The target is the type II toxin-antitoxin system YoeB family toxin from Herbaspirillum.

Target sequence: MKLLLTPGAAEDLDFWQATDRPFAEKICRILRKLKHGQPLPGHQITQLPLNLHGLNAVRVSAEHRIVFERLRDDIIVHQCRFHI

Starting minibinder: QDEIQEFLERLLRVFKKNYQKFYSEAQDTNLSEEERKFLRKLAKIYVTLYIQVYDALEYVKEKQQ

A model of the two together, with the target as the first chain:
């Protein structure tokens, strides 16, 4: 099972690594658990009907989510920063 | 009574359509990387908006029970 970052997700992680390293580490810990099929206790996960089979949003903080989907044997991470 | 709920549900539909549109357009390899990057940014904005409204809608539904 592979965990893949879209260009947008990679940009989000770069942002956190440059501006809030402890938050970047929290995100990376969650991504490692997803990659290894481990549970995410304490993180609300919501399935959003944004595409045919749904995107999953993992609550990281009040404002930010990790958005990912499962595609066959892979996890595709779409974003991990919410800003307007 | 359900005025707020209907408005939020309408926003969800609009944001979903916009997300799907910009995500799909960003996959077009005939576009420049600059154009595709802009479209990816737009798609991410609509995911953000969708989730914010989704949370608000869940709150409204919970308060009406």
């Amino acid at each position: 099972m592979k965990l893949l970052l879209t260009p947008g997700a990679a940009e989000d992680l770069d942002f956190w690594q440059a501006t809030d390293r402890p938050f970047a580490e929290k995100i990376c810990r969650i991504l490692r658990k997803l990659k290894h099929g481990q549970p995410l206790p304490g993180h609300q996960i919501t399935q959003l009907p944004l595409n045919l089979h749904g995107l999953n949003a993992v609550r990281v903080s009040a404002e930010h989510r990790i958005v990912f989907e499962r595609l066959r044997d892979d996890i595709i991470v779409h974003q991990c920063r919410f800003h307007i | 009574q359900d005025e707020i709920q209907e408005f939020l549900e309408r926003l969800l539909r609009v944001f979903k359509k916009n997300y799907q549109k910009f995500y799909s357009e960003a996959q077009d390899t005939n576009l420049s990387e600059e154009e595709r990057k802009f479209l990816r940014k737009l798609a991410k904005i609509y995911v953000t908006l969708y989730i914010q409204v989704y949370d608000a809608l869940e709150y409204v539904k919970e308060k009406q029970q």

Every structure and binding outcome here comes from computation, and none has been measured.

## Mutant 1

We begin with Lys37Trp + Lys44Val + Tyr50Pro, in the binder's second helix, which is predicted to bind far worse than the starting design, our baseline. No reliable complex emerges. Valine cannot keep Lys44's salt bridge to target Asp12, and proline removes the ring lying against target Leu48 and Leu50. Proline may also disrupt the helix, but we cannot separate these effects.

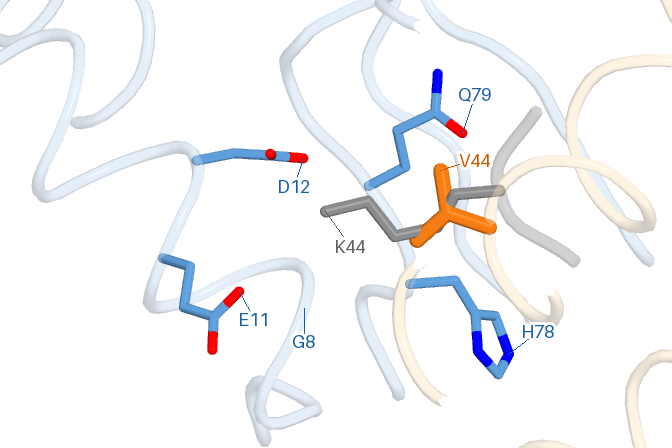
Lys44Val, with the old side chain in gray, the new one in orange, and target residues, including Gly8, Asp12 and Gln79, in blue. The close-ups each come from a single predicted structure, whose polar contacts are dashed; some don't hold up in repeat predictions, and the text doesn't count them.

## Mutant 2

Asp55Glu, in the second helix, is computed to be neutral, so the baseline stays. Either acid forms a salt bridge with target Arg65, which suggests that this pairing has room for one more methylene group.

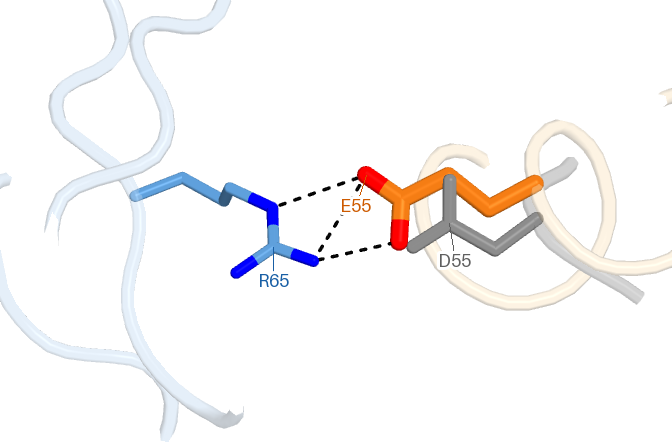
Asp55Glu beside target Arg65.

## Mutant 3

Turning to the first helix, Tyr19Ile + Gln20Glu + Tyr23Trp is predicted to destabilize the complex severely. In the baseline, Tyr19 rests against target Leu50 and Leu55, Gln20 hydrogen-bonds to the backbone of that Leu50, and Tyr23 grazes target His78. The mutant cannot be placed with confidence, leaving open which change matters most.

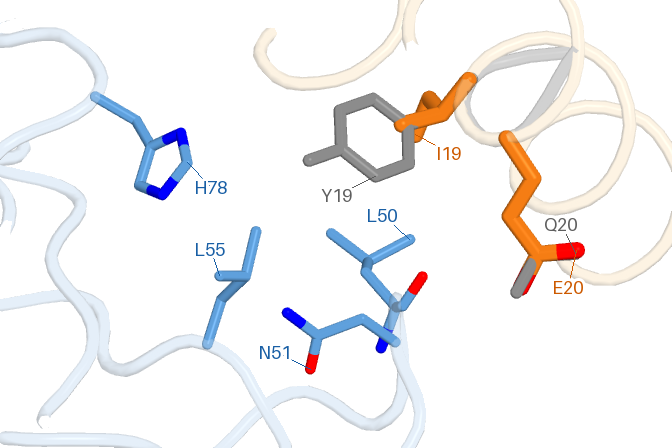
Tyr19Ile + Gln20Glu, overlaid on the baseline pose, near target Leu50, Asn51 and Leu55.

## Mutant 4

Tyr23Phe + Ile51Thr + Tyr54His is computed to be highly unfavorable, with no dependable binding mode. On the baseline's second helix, Ile51 nestles among target Leu48, Arg65 and Phe82, while Tyr54 covers target Thr46 and Leu48. Smaller, more polar side chains plausibly suit this largely hydrophobic patch poorly, although the first-helix change may contribute.

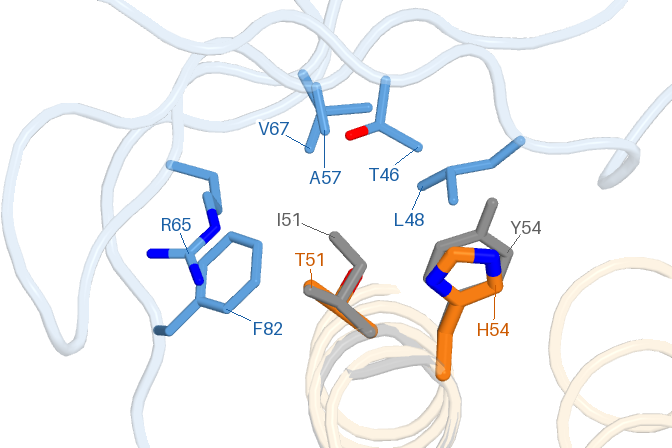
Ile51Thr + Tyr54His, overlaid on the baseline pose, with target Thr46, Leu48, Arg65 and Phe82.

## Mutant 5

With Tyr19Met + Lys44Glu + Tyr54Phe, the design is predicted to bind much worse. Its placement becomes uncertain, so we reason from the old contacts. Glutamate puts a negative charge where lysine paired with target Asp12, making repulsion a likely contributor. The binder also gives up the ring at position 19 and the hydroxyl at 54.

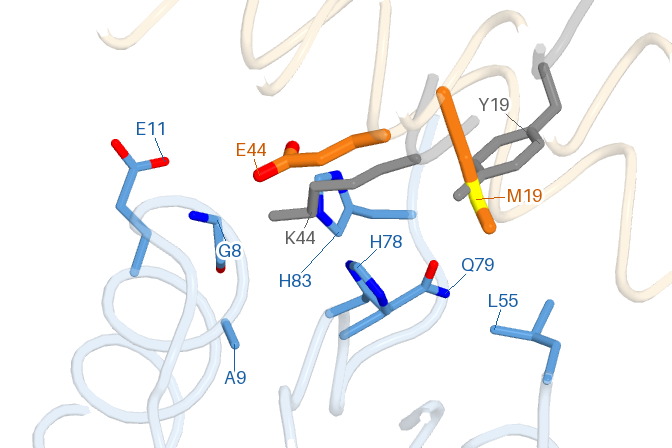
Tyr19Met + Lys44Glu among target residues including Gly8, Glu11, Leu55 and Gln79.

## Mutant 6

Ile51Leu alone is predicted to destabilize the complex greatly. The contacts with target Leu48, Arg65 and Phe82 give way to a model with no trustworthy arrangement. Leucine matches isoleucine in size and is similarly hydrophobic, but branches one carbon farther from the backbone. We can infer that this site is sensitive to shape.

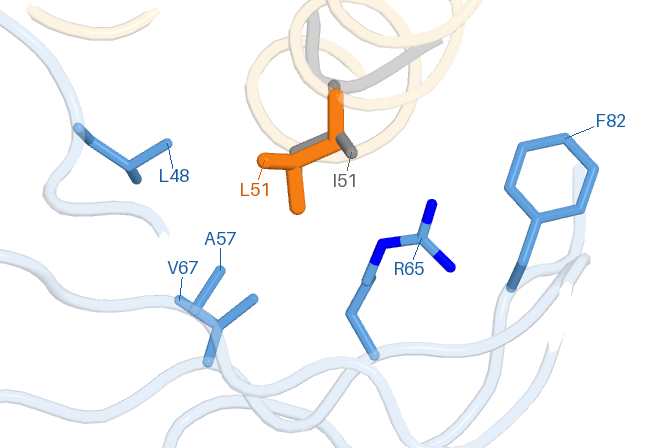
Ile51Leu surrounded by target Leu48, Ala57, Arg65, Val67 and Phe82.

## Mutant 7

Next comes Arg40Asp + Thr48Phe + Leu49Met, a second-helix combination computed to be unfavorable. In the baseline, Arg40 has no lasting partner, Thr48 sits against target Phe82, and Leu49 just reaches target Ile84. A phenyl ring at binder position 48 might crowd the target, but without a credible pose this remains a guess.

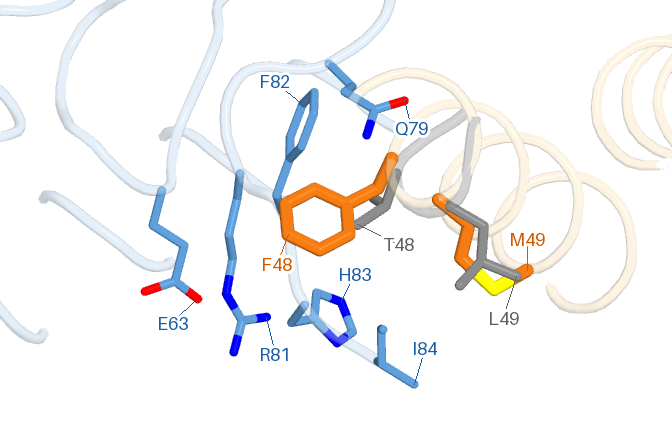
Thr48Phe + Leu49Met, overlaid on the baseline pose, near target Gln79, Phe82 and Ile84.

## Mutant 8

Val47Leu + Gln52Phe + Asp55Glu is predicted to bind better, and all three substitutions enter the baseline. Leu47 keeps valine's contact with target Val67 and exchanges target Leu50 for Gln79. Where Gln52 only brushed target Glu63, Phe52 meets target Phe82, and Glu55 preserves the bridge to target Arg65. Elsewhere, binder Tyr54 gains target Pro49, while binder Tyr19 loosens against target Leu55.

Since Asp55Glu was neutral alone, the added nonpolar surface at 47 and 52 is the likelier explanation, though neither is isolated.

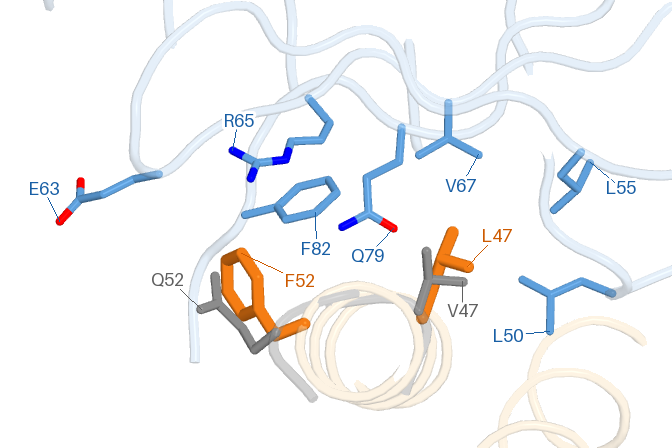
Val47Leu + Gln52Phe facing target residues including Glu63, Val67, Gln79 and Phe82.

## Mutant 9

Against this new baseline, Tyr19Glu + Lys37Leu + Arg40Met is computed to be strongly unfavorable, and no convincing complex forms. Binder Arg40 has come to lie against target Pro7 and form a salt bridge with target Glu11, while the other two positions make only glancing contact. Removing two positive charges and adding a negative one may be a poor match for this acidic part of the target.

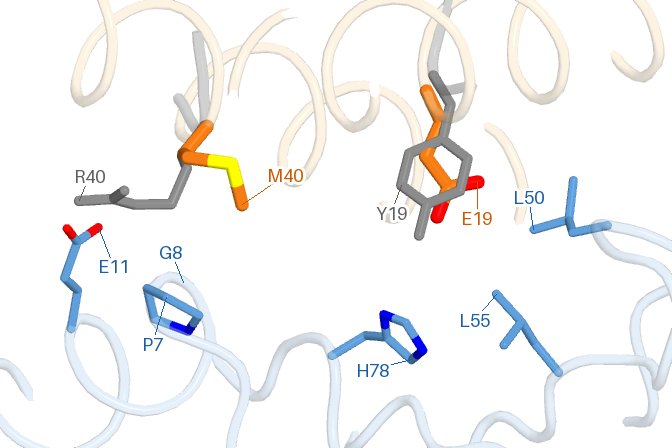
Tyr19Glu + Arg40Met, overlaid on the baseline pose, with target Pro7, Glu11, Leu55 and His78.

## Mutant 10

Thr48Ser, midway along the second helix, is predicted to stabilize the complex greatly, and we carry it forward. Serine retains threonine's hydrogen bond to target Gln79 and its contact with target Phe82. In place of target Ile84, it now meets target His83 and hydrogen-bonds to that residue's backbone.

Binder Lys37, Ile45 and Ile51 also gain contacts with target Glu11, His83 and Ala57, respectively, although binder Gln20 loses its hydrogen bond. Dropping a methyl group while keeping the hydroxyl probably lets the helix settle closer to the target's C-terminal residues.

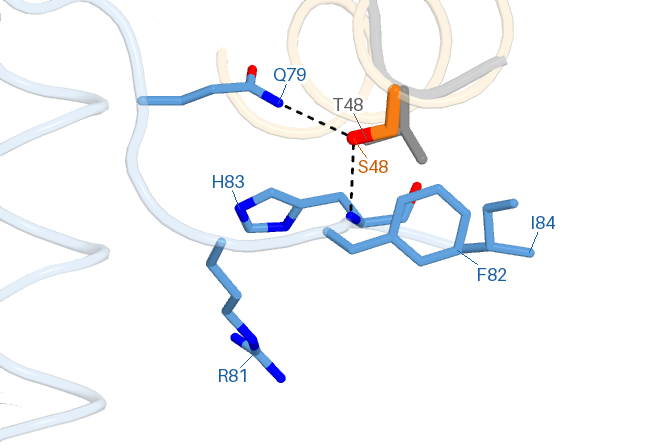
Thr48Ser beside target Gln79, Phe82, His83 and Ile84.

## Mutant 11

The single substitution Tyr54Thr gives a design predicted to bind far worse. The baseline tyrosine spans target Thr46, Leu48 and Pro49 and hydrogen-bonds to the backbone of target Gln47. Threonine also has a hydroxyl but presumably lacks the reach and breadth for this job, and the mutant finds no well-defined position.

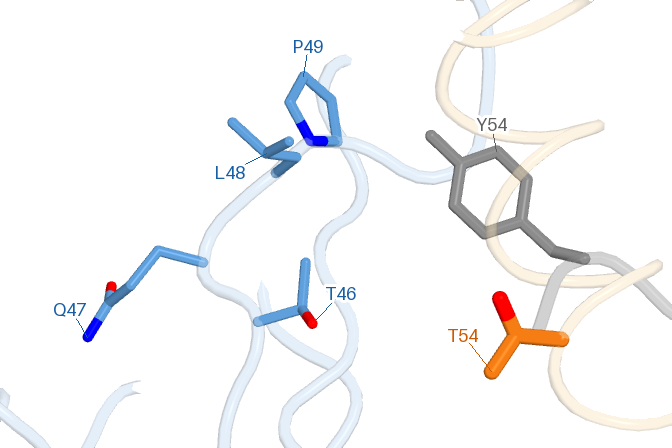
Tyr54Thr next to target Thr46, Gln47, Leu48 and Pro49.

## Mutant 12

Glu3Lys + Ile51Val + Glu58Gln is computed to be favorable and becomes the baseline. Ile51 was touching target Leu48 and Ala57, whereas Val51 touches target Leu48, Arg65 and Phe82. Binder Gln20 recovers its hydrogen bond to the target Leu50 backbone, and binder Arg40 adds packing against target Glu11.

Valine keeps the beta branch that leucine lacked, which may explain why it fits. Positions 3 and 58 have no persistent target partners before or after, but their changes make the binder less negative, so we cannot credit valine alone.

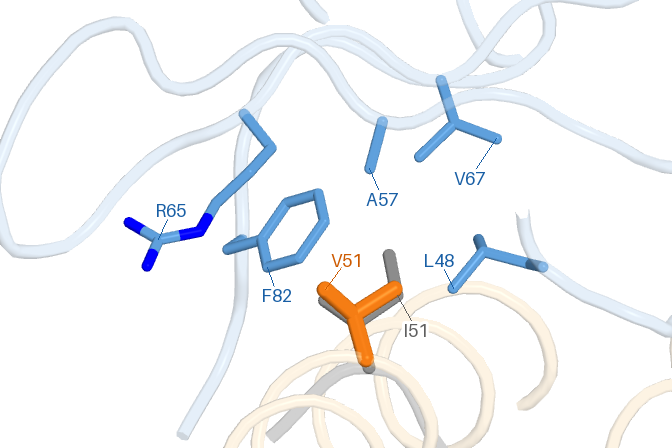
Ile51Val amid target Leu48, Ala57, Arg65, Val67 and Phe82.

## Mutant 13

Together, Arg13Gln + Lys41Tyr + Tyr50Phe are predicted to destabilize the complex. The contacts do not explain why. Binder position 13 remains unengaged, position 41 still skims target His83, and Phe50 covers target Leu48, Pro49 and Leu50 just as tyrosine did.

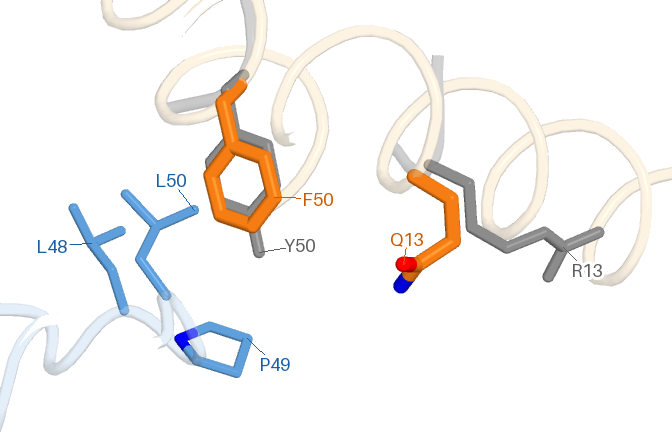
Arg13Gln + Tyr50Phe with target Leu48, Pro49 and Leu50.

## Mutant 14

Now Lys44Glu appears by itself, and it is computed to be very unfavorable. The baseline lysine forms salt bridges with target Glu11 and Asp12 and hydrogen-bonds to the backbone of target Gly8. Glutamate loses all of these, keeping only a main-chain hydrogen bond to target Gln79 and contact with target His83. The acidic pair appears to call for a positive partner, which supports our reading of mutant 5.

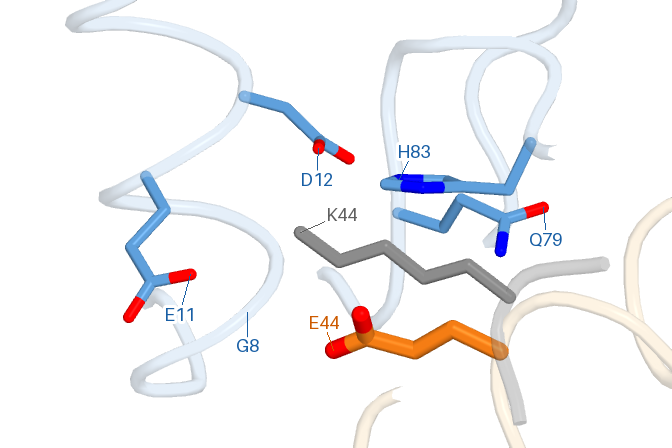
Lys44Glu facing target Gly8, Glu11, Asp12, Gln79 and His83.

## Mutant 15

Val51Thr + Phe52Arg + Glu55Asp is predicted to bind much worse, with no reliable docking. Threonine brings a hydroxyl into valine's hydrophobic site. Arginine replaces a ring that by now contacts target Glu63, Arg65, Phe82 and Ile84, and it could repel that Arg65. Aspartate was about as good as glutamate earlier, so the first two changes are the stronger suspects.

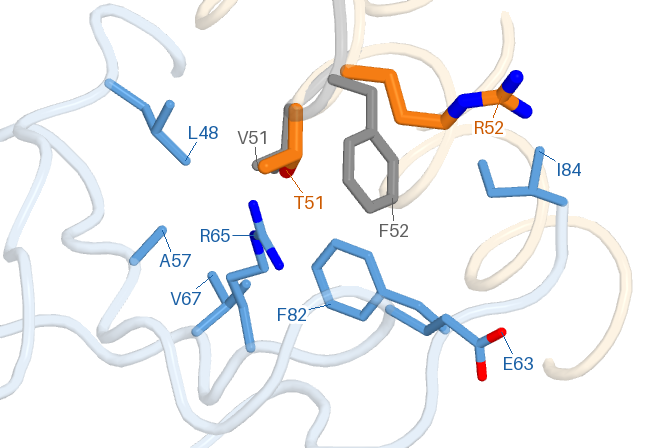
Val51Thr + Phe52Arg, overlaid on the baseline pose, near target Leu48, Glu63, Arg65 and Phe82.

## Mutant 16

Back on the first helix, Tyr19Ser is predicted to destabilize the complex sharply, leaving its geometry unresolved. The tyrosine only grazes target Leu55 and His78, so direct contacts hardly account for this. Perhaps the large ring helps hold the binder's own helices in position.

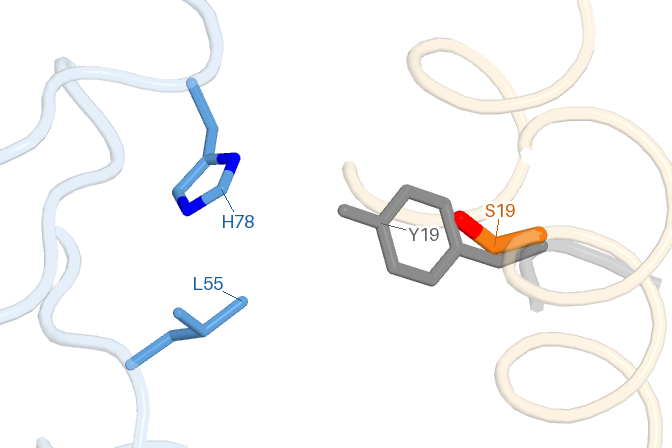
Tyr19Ser, overlaid on the baseline pose, beside target Leu55 and His78.

## Mutant 17

Gln20Lys is predicted to bind about as well as the baseline and is not adopted. Glutamine's hydrogen bond to the backbone of target Leu50 disappears, and lysine finds no regular partner. That bond seems dispensable, consistent with its loss in mutant 10.

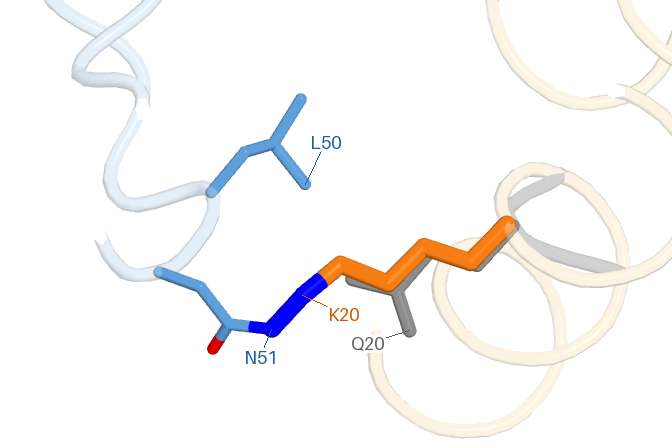
Gln20Lys near target Leu50 and Asn51.

## Mutant 18

Tyr23Ile + Lys44Tyr + Phe52Gln is computed to be highly unfavorable. Tyr44 makes only faint contacts where lysine bridged target Glu11 and Asp12. Gln52 keeps target Phe82 and hydrogen-bonds to the backbone of target Glu63, but lacks the ring's wider packing. Ile23 loses tyrosine's light touch on the target, and binder Arg40 no longer rests against target Pro7 and Glu11. Losing the lysine is a plausible major cause, though it is not isolated here.

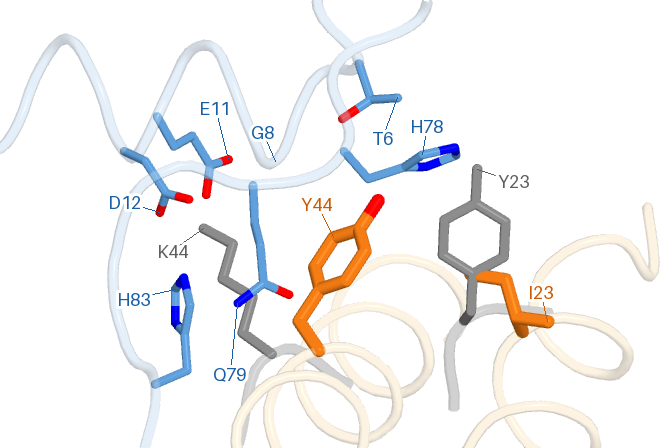
Tyr23Ile + Lys44Tyr with target residues including Thr6, Glu11, Asp12 and His78.

## The resulting design

The best design overall is mutant 12, which is predicted to bind far better than the start and has a confidently modelled interface. It carries Glu3Lys + Val47Leu + Thr48Ser + Ile51Val + Gln52Phe + Asp55Glu + Glu58Gln.

Final sequence: QDKIQEFLERLLRVFKKNYQKFYSEAQDTNLSEEERKFLRKLAKIYLSLYVFVYEALQYVKEKQQ

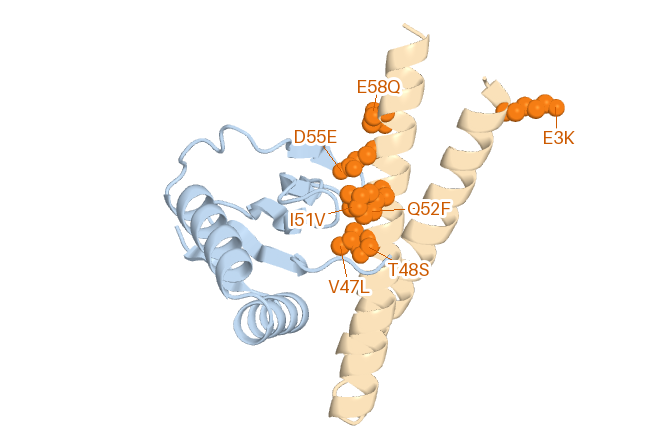
The whole final complex, with the target in pale blue, the binder in pale orange, and side chains that differ from the start as orange spheres.

## What this target wants

The predictions favor an interface carried mainly by the binder's second helix. Toward one end, they favor positive charge facing target Glu11 and Asp12, above all Lys44, with Arg40 alongside. In the middle, they prefer a small hydroxyl side chain, Ser48, against target Gln79 and His83. Farther along, either acid at position 55 pairs with target Arg65.

Around these polar contacts, the favored design covers target Leu48, Pro49, Leu50, Val67 and Phe82 using leucine at 47, a beta-branched hydrophobic residue at 51, and aromatic rings at 50, 52 and 54. On the first helix, the predictions favor keeping Tyr19 despite its slight contact, while position 20 tolerates lysine.

They argue most clearly against glutamate at 44, leucine at 51, and small replacements for Tyr19 or Tyr54. Helical proline, bulk at 48, and polar residues at 51 or 52 also look unfavorable, though that evidence comes only from combined substitutions.